# Designing a nanobody against HPV66 protein E6

The target is E6, a zinc-binding protein of human papillomavirus 66.

Target sequence: MDSIFSNTQERPRSLHHLSEVLQIPLLDLRLSCVYCKKELTSLELYRFACIELKLVYRNNWPYAVCRVCLLFYSKVRKYRYYKYSVYGATLESITKKQLSDLSIRCYRCQCPLTPEEKQLHCEHKRRFHYIAYAWTGSCLQCWRHTSRQATESTV

The binder is a nanobody (VHH), with the starting sequence: QWQLVESGGGLVQAGGSLRLSCTASGFTFSNYAMAWYRQTAGNEREWVAFITRRGRTNYAKSVKGRFTISRDNAKNTVYLQMNSLKPEDTAVYYCATLDFLSPGGGKEHWGQGTPVTVSS

Co-folded model of the target and the binder:
Amino acid sequence: MDSIFSNTQERPRSLHHLSEVLQIPLLDLRLSCVYCKKELTSLELYRFACIELKLVYRNNWPYAVCRVCLLFYSKVRKYRYYKYSVYGATLESITKKQLSDLSIRCYRCQCPLTPEEKQLHCEHKRRFHYIAYAWTGSCLQCWRHTSRQATESTV
Amino acid sequence: QWQLVESGGGLVQAGGSLRLSCTASGFTFSNYAMAWYRQTAGNEREWVAFITRRGRTNYAKSVKGRFTISRDNAKNTVYLQMNSLKPEDTAVYYCATLDFLSPGGGKEHWGQGTPVTVSS
Repeated sequence: MDSIFSNTQERPRSLHHLSEVLQIPLLDLRLSCVYCKKELTSLELYRFACIELKLVYRNNWPYAVCRVCLLFYSKVRKYRYYKYSVYGATLESITKKQLSDLSIRCYRCQCPLTPEEKQLHCEHKRRFHYIAYAWTGSCLQCWRHTSRQATESTV
Repeated sequence: QWQLVESGGGLVQAGGSLRLSCTASGFTFSNYAMAWYRQTAGNEREWVAFITRRGRTNYAKSVKGRFTISRDNAKNTVYLQMNSLKPEDTAVYYCATLDFLSPGGGKEHWGQGTPVTVSS
């Protein structure tokens, strides 16, 4: 009902910005998952901050996302909103930016891709995916995990 | 093999300063956030400071204004400059990072710790 931020104030998008505005230490923030409504533990907040996820606002109230819900809804997002895939050179042409300047997340776990992981897509001729109006790829761990599951049996 | 090695701890009088260092190896340091924690005997580890890969910082209330976290990506090192030390700051200090690529949602990596004692 009531918001901790007015419509005339810039809403914090990151845990760090929220921590600064509220003057509450980052790991002392009390945020709930937008999907399951459970309160995040300090470790879950640390994780959220480490992978630089953005806050989600509902009724002008900031929410985070727990890992279980993040992984589940990343699958749903891909299933519903996948459009197409391109190689890195084509992605640079489309966006008119170098891969190093693009913020790209893993479509499975939402972890940001390192510069090395982005380059490995080019080296191994792996495509980037356009999903829900964002360019995505595979982080190294999800890349290896998917390959192993595909060769072992049912997933 | 991810490794974190802390150094710079020791004995110091109240009001004094120490600079802790943590050197990382086995991963691309510049891609990961780093944190400092501390622990007194019989207690859980307490978060002290956090620095993002892009250099944004955040501090526990008890140390804000006295401690400064920084990083040098060229040296794979994170620092904790501790000023205006109090006896309450006496603890073993650990640096930490999260390997968010590990199965199960990530694995915490900790150093061995460096003891800091602040005498009255």

The site on E6 is largely helical. It includes the stretches from His16 to Leu27, Leu43 to Glu52 and Cys111 to Glu117, which mix hydrophobic, polar and charged side chains. Residues are numbered sequentially along each chain, not by an antibody scheme.

All structures and binding outcomes here are computed, not measured in the lab. Each trial changes the current lead, the best design so far, and is compared with it. The first lead is the starting design, which cannot be placed reliably on E6.

## Trial 1: p.Phe100Tyr + p.Leu101Gln

In the binder's CDR3, p.Phe100Tyr + p.Leu101Gln is predicted to favor binding. A defined pose appears: binder Tyr100 rests against target Ile51 and Cys111 and makes a backbone hydrogen bond to target Arg47, while binder Gln101 hydrogen-bonds to target Glu117. Both changes add polar groups, which may suit this partly polar surface, but their contributions cannot be separated. Both are carried forward.

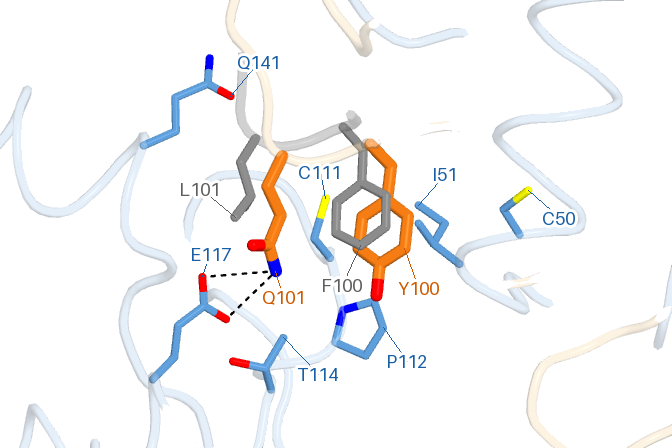
The changes p.Phe100Tyr + p.Leu101Gln, with old side chains gray, new ones orange, and target residues, including Ile51, Cys111 and Glu117, blue. Here and below, any dashes link polar atoms that lie close in one sampled model; the text counts only contacts that most of the models share.

## Trial 2: p.Thr28His

For p.Thr28His in CDR1, predicted binding is steady. Threonine only grazes target Glu116, whereas the longer histidine lies against it and forms a hydrogen bond. That bond may simply replace one with water, bringing little net gain. The change is not kept.

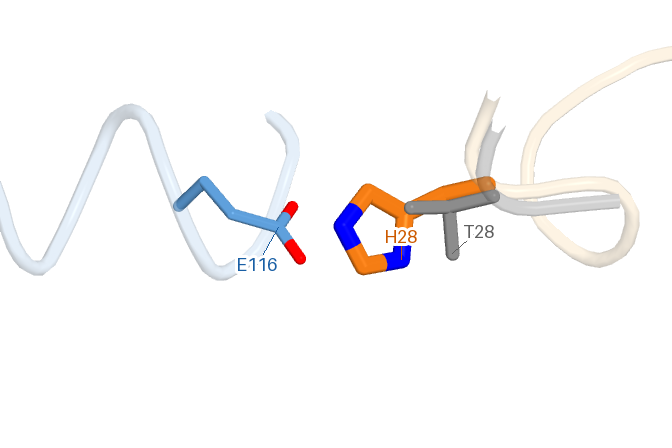
The change p.Thr28His beside target Glu116.

## Trial 3: p.Gly105Tyr

Computed binding is essentially unaltered by p.Gly105Tyr in CDR3. Glycine brushes target Arg47 and Arg67, while the tyrosine ring lies against target Glu44 and Arg67. Neighboring loop residues gain contacts, but binder Asn31 leaves target Thr114, so gains and losses may cancel. Gly105 stays.

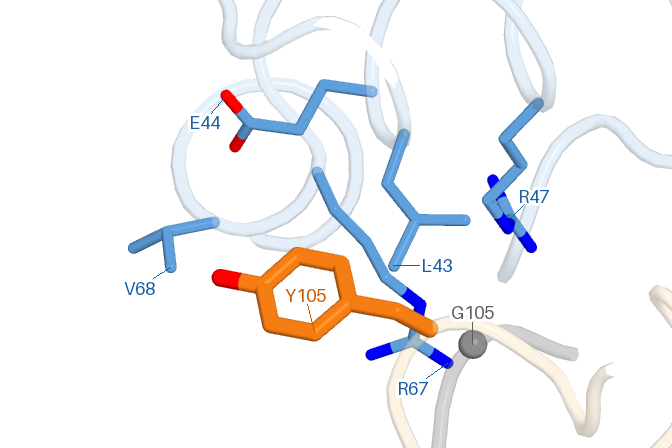
The change p.Gly105Tyr with target Glu44, Arg47 and Arg67.

## Trial 4: p.Asn31Ser + p.Gln101Thr

Predicted affinity after p.Asn31Ser + p.Gln101Thr is about unchanged. In CDR1, the smaller serine loosens asparagine's contact with target Thr114. In CDR3, threonine gives up glutamine's hydrogen bond to target Glu117 and sits against target Cys109 and Gln141. New hydrogen bonds elsewhere, such as binder Tyr32 to target Gln141, may compensate. Neither change is kept.

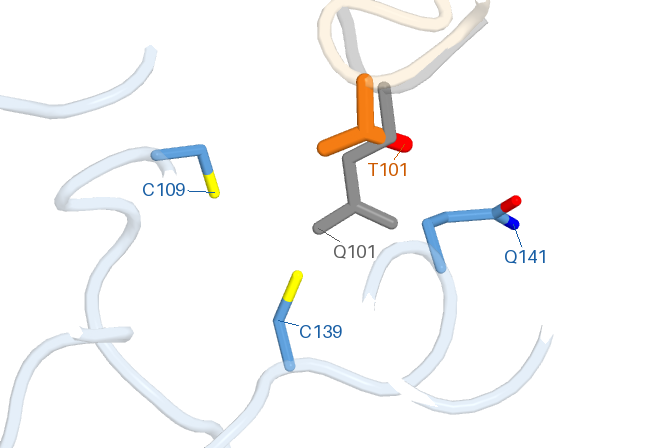
The change p.Gln101Thr near target Cys109, Cys139 and Gln141, with the old binder overlaid on the new pose.

## Trial 5: p.Arg53Ser + p.Leu98Phe

Spanning CDR2 and CDR3, p.Arg53Ser + p.Leu98Phe is predicted to disfavor binding. In the current lead, binder Arg53 forms a salt bridge with target Glu52, and binder Leu98 nestles against target Tyr46 and Arg47. The variant has no dependable pose. Lost charge, added bulk or both could be responsible, and the pair is dropped.

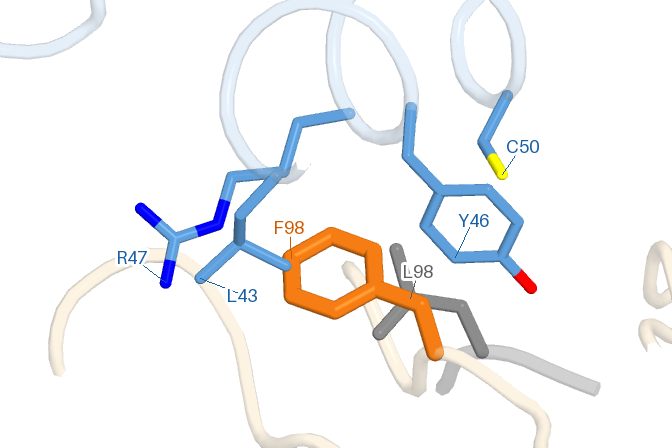
The change p.Leu98Phe with target Tyr46, Arg47 and Cys50.

## Trial 6: p.Arg53Ala + p.Gln101Thr

For p.Arg53Ala + p.Gln101Thr, modelled binding is lower. The binder loses the side chains that bond to target Glu52 and Glu117, and its placement becomes uncertain. Since binder Thr101 is tolerated in trial 4, the missing arginine is the likelier cause. The current lead stands.

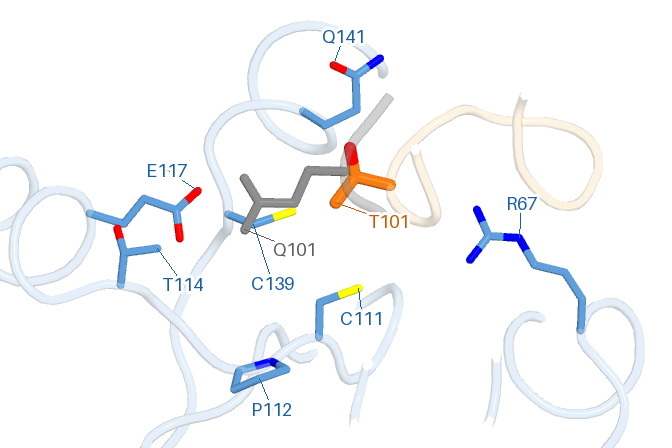
The change p.Gln101Thr with target Glu117, Cys139 and Gln141.

## Trial 7: p.Tyr100Phe + p.Gln101Thr

Much weaker binding is computed for p.Tyr100Phe + p.Gln101Thr. The binder's ring beside target Ile51 and Cys111 loses its hydroxyl, the glutamine that reaches target Glu117 is gone, and no reliable pose remains. Comparison with trial 4 casts suspicion on the lost hydroxyl, without isolating it. Both changes are discarded.

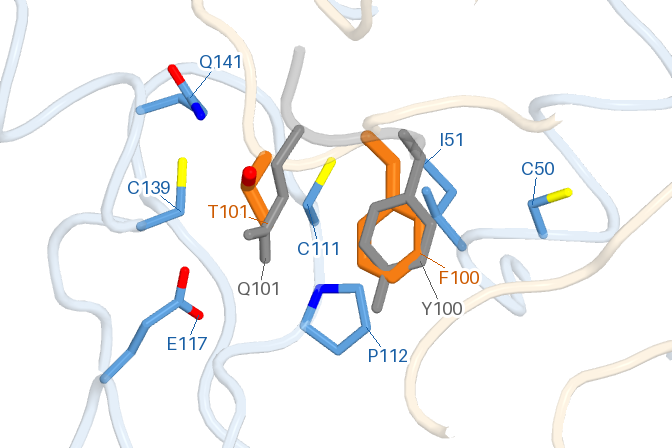
The changes p.Tyr100Phe + p.Gln101Thr with target Ile51, Cys111 and Glu117.

## Trial 8: p.Thr52Ser

Predicted affinity after p.Thr52Ser in CDR2 is greatly improved. Threonine and serine both make only glancing contact with target His16 and Glu52, so the contacts do not explain the gain. Removing a methyl group might let the loop bearing binder Arg53 settle more easily. Ser52 joins the current lead.

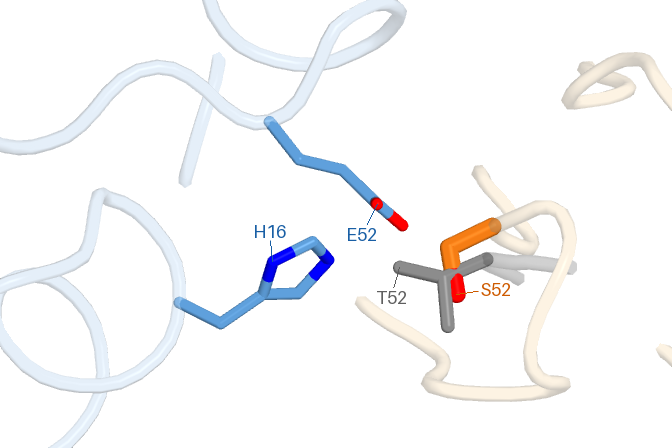
The change p.Thr52Ser near target His16 and Glu52.

## Trial 9: p.Asn58Leu

Within CDR2, p.Asn58Leu is predicted to disfavor binding strongly. Asparagine hydrogen-bonds to target Ser19 and to the backbone of target Leu26, a residue it also rests against. Leucine is similar in size, but its side chain can make neither bond, which probably explains why the pose is no longer defined. Asn58 is retained.

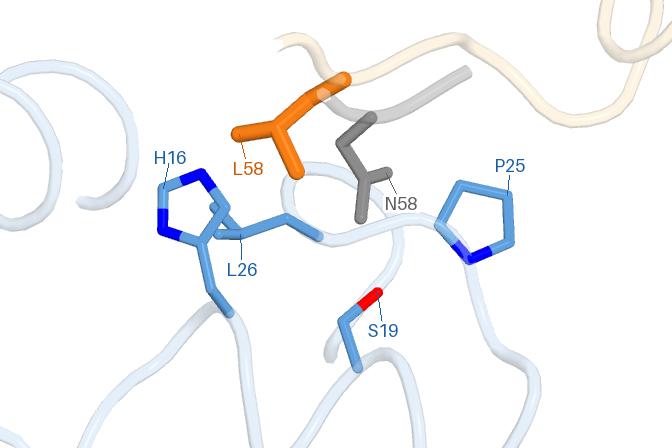
The change p.Asn58Leu with target Ser19 and Leu26.

## Trial 10: p.Gly104Pro

For p.Gly104Pro in CDR3, expected binding is far lower. Glycine scarcely meets target Arg67, while the proline variant gains a backbone hydrogen bond to it. However, binder Glu108 leaves target Leu43, and binder Arg54 approaches the like charge of target Lys54. Proline's rigid backbone may force a less suitable loop shape. The change is rejected.

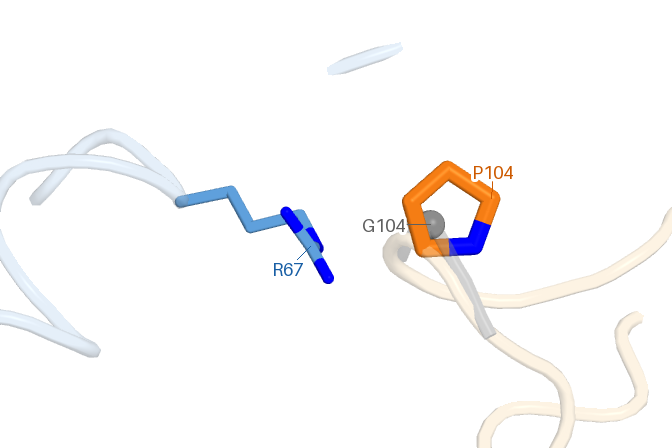
The change p.Gly104Pro beside target Arg67.

## Trial 11: p.Thr97Met

Weaker binding is computed for p.Thr97Met at the base of CDR3. Either residue only skims target Tyr46, so local contacts offer no explanation. The longer methionine may disturb the loop's footing. Although binder Arg54 gains a salt bridge with target Asp2, the current lead remains ahead.

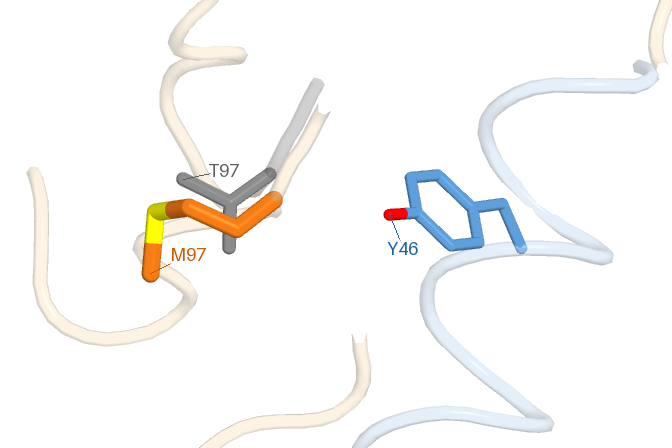
The change p.Thr97Met near target Tyr46.

## Trial 12: p.Arg53Ala

Predicted affinity after p.Arg53Ala is sharply reduced. Arginine pairs with target Glu52 and leans on target Pro112, whereas alanine holds no lasting contact. This single change supports the inference from trials 5 and 6 that a long, positive side chain suits this acidic spot. Arg53 stays.

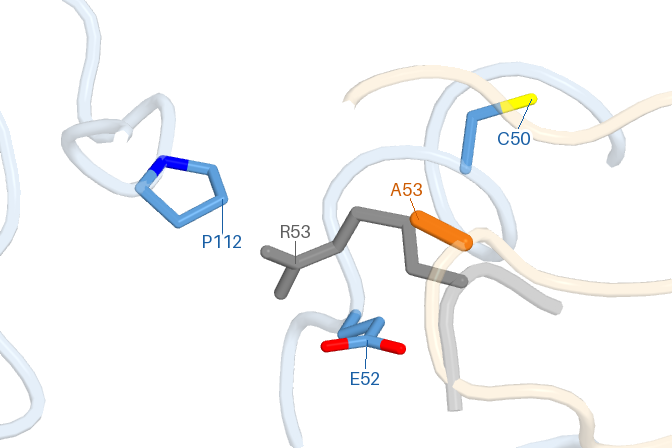
The change p.Arg53Ala with target Glu52 and Pro112.

## Trial 13: p.Arg53Ala + p.Tyr100Phe

In the binding loops, p.Arg53Ala + p.Tyr100Phe is predicted to disfavor binding heavily. The salt bridge to target Glu52 is removed, the ring beside target Ile51 is altered, and the binder cannot be placed with confidence. Losing the arginine is already very costly alone, so this says little about binder Phe100. Neither change is kept.

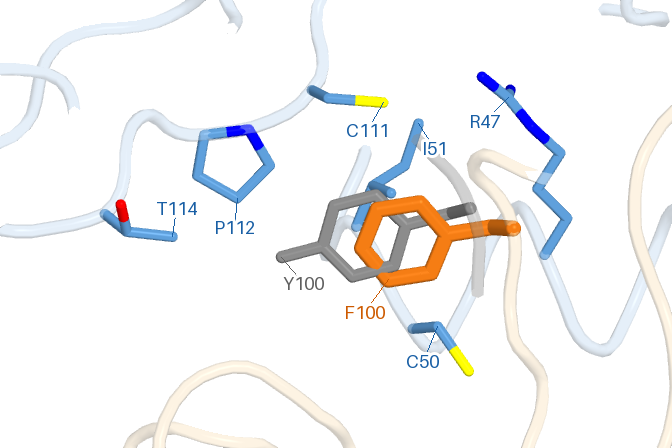
The change p.Tyr100Phe with target Arg47, Ile51 and Cys111.

## Trial 14: p.Phe50Leu

For p.Phe50Leu in CDR2, modelled binding is much lower. Phenylalanine spans target His16, Tyr46, Ala49 and Cys50. Leucine keeps the first two and adds target Leu26, but lets go of the others. A broad aromatic ring seems to cover this helix face better than a branched chain does, and the binder keeps Phe50.

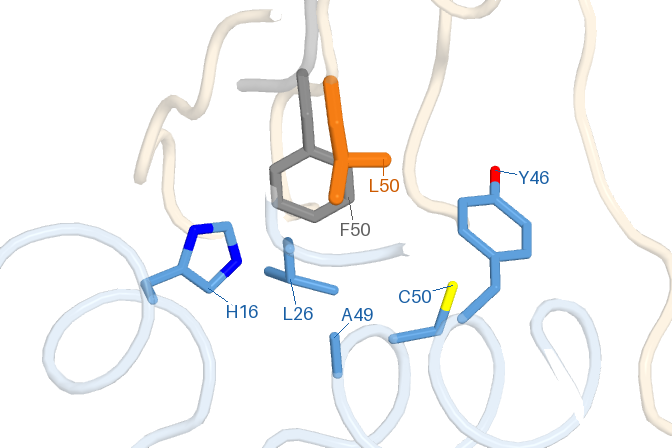
The change p.Phe50Leu among target His16, Leu26, Tyr46, Ala49 and Cys50.

## Trial 15: p.Leu98Phe

Computed binding is weaker with p.Leu98Phe alone. Both side chains lie against target Tyr46, Arg47 and Cys50, so the partners alone do not account for the loss. The larger, stiffer ring may fit the same space less well. Leu98 remains.

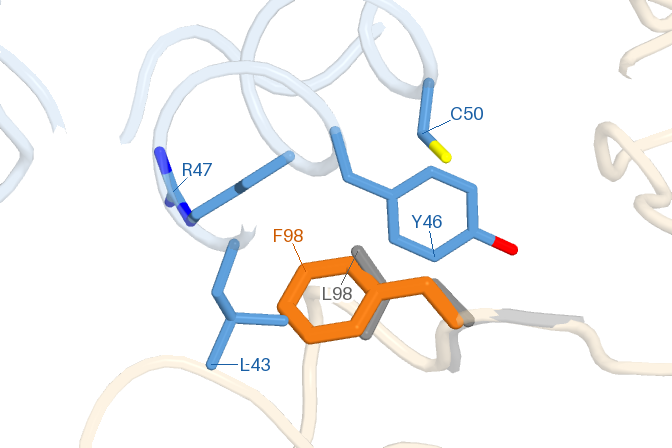
The change p.Leu98Phe beside target Leu43, Tyr46, Arg47 and Cys50.

## Trial 16: p.Glu108Met

Expected affinity after p.Glu108Met in CDR3 is improved. Glutamate lies against target Leu43, a nonpolar partner that cannot satisfy its charge. Methionine instead meets target Tyr46, and its flexible, uncharged chain plausibly suits that aromatic surface. Met108 is carried forward.

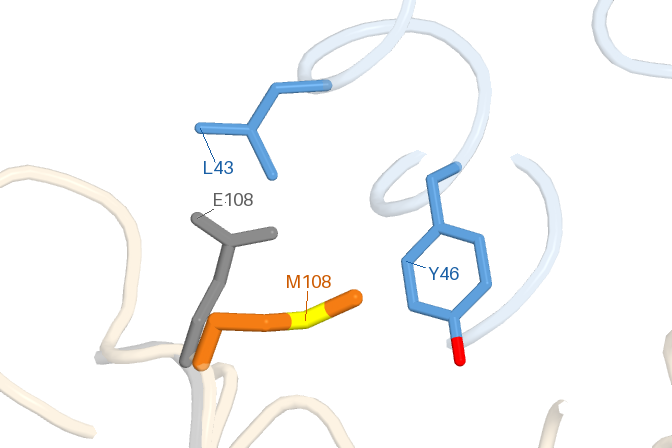
The change p.Glu108Met with target Leu43 and Tyr46.

## Trial 17: p.Ser52Thr + p.Tyr100Phe

Restoring two starting residues, p.Ser52Thr + p.Tyr100Phe is predicted to disfavor binding strongly. Local contacts hardly differ: binder residue 52 still grazes target Glu52, and binder residue 100 keeps its backbone bond to target Arg47 and its seat on target Ile51, Cys111 and Pro112. Binder Arg53, however, now nears the like charge of target Arg105. Undoing trial 8 could explain the loss by itself, leaving the tyrosine hydroxyl's role unresolved. The pair is dropped.

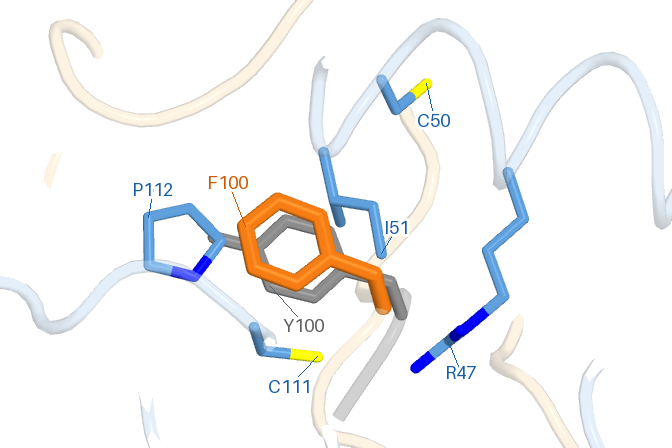
The change p.Tyr100Phe with target Arg47, Ile51, Cys111 and Pro112.

## The final design

The best design carries p.Thr52Ser + p.Phe100Tyr + p.Leu101Gln + p.Glu108Met. It is predicted to bind far better than the start, with a confidently modelled interface.

Final sequence: QWQLVESGGGLVQAGGSLRLSCTASGFTFSNYAMAWYRQTAGNEREWVAFISRRGRTNYAKSVKGRFTISRDNAKNTVYLQMNSLKPEDTAVYYCATLDYQSPGGGKMHWGQGTPVTVSS

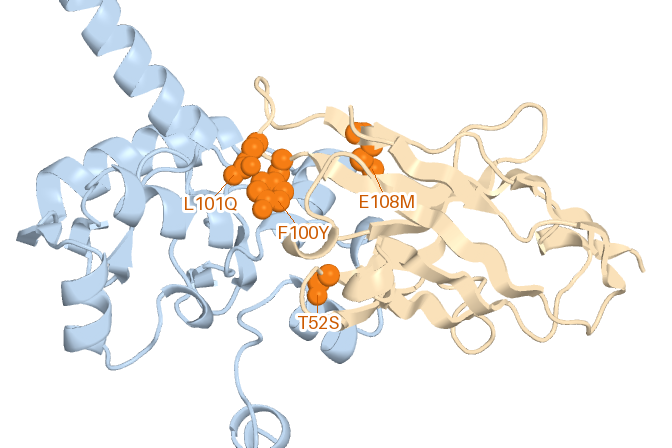
The whole final complex, with the target pale blue, the binder pale orange, and side chains that differ from the start as orange spheres.

## What this target wants from a binder

The predictions favor hydrophobic cover for the E6 helix around Tyr46, supplied by an aromatic ring at binder position 50, leucine at 98 and methionine at 108. Binder Tyr100 extends that cover to target Ile51, Cys111 and Pro112. Tyrosine is the safer choice there, although it is never changed alone.

Around this core, the predictions favor matched polar partners: binder Arg53 for target Glu52, and binder Asn58 for target Ser19 and the Leu26 backbone. Binder Gln101 reaches target Glu117 but appears more replaceable. Binder positions with little direct contact matter too, with serine preferred at 52, threonine at 97 and glycine at 104.

On the binder, the predictions argue against removing the charge at 53, the amide at 58 or the ring at 50, adding bulk at 52, 97 or 98, and placing proline at 104. Extra contacts from binder His28 or Tyr105 bring no clear predicted benefit.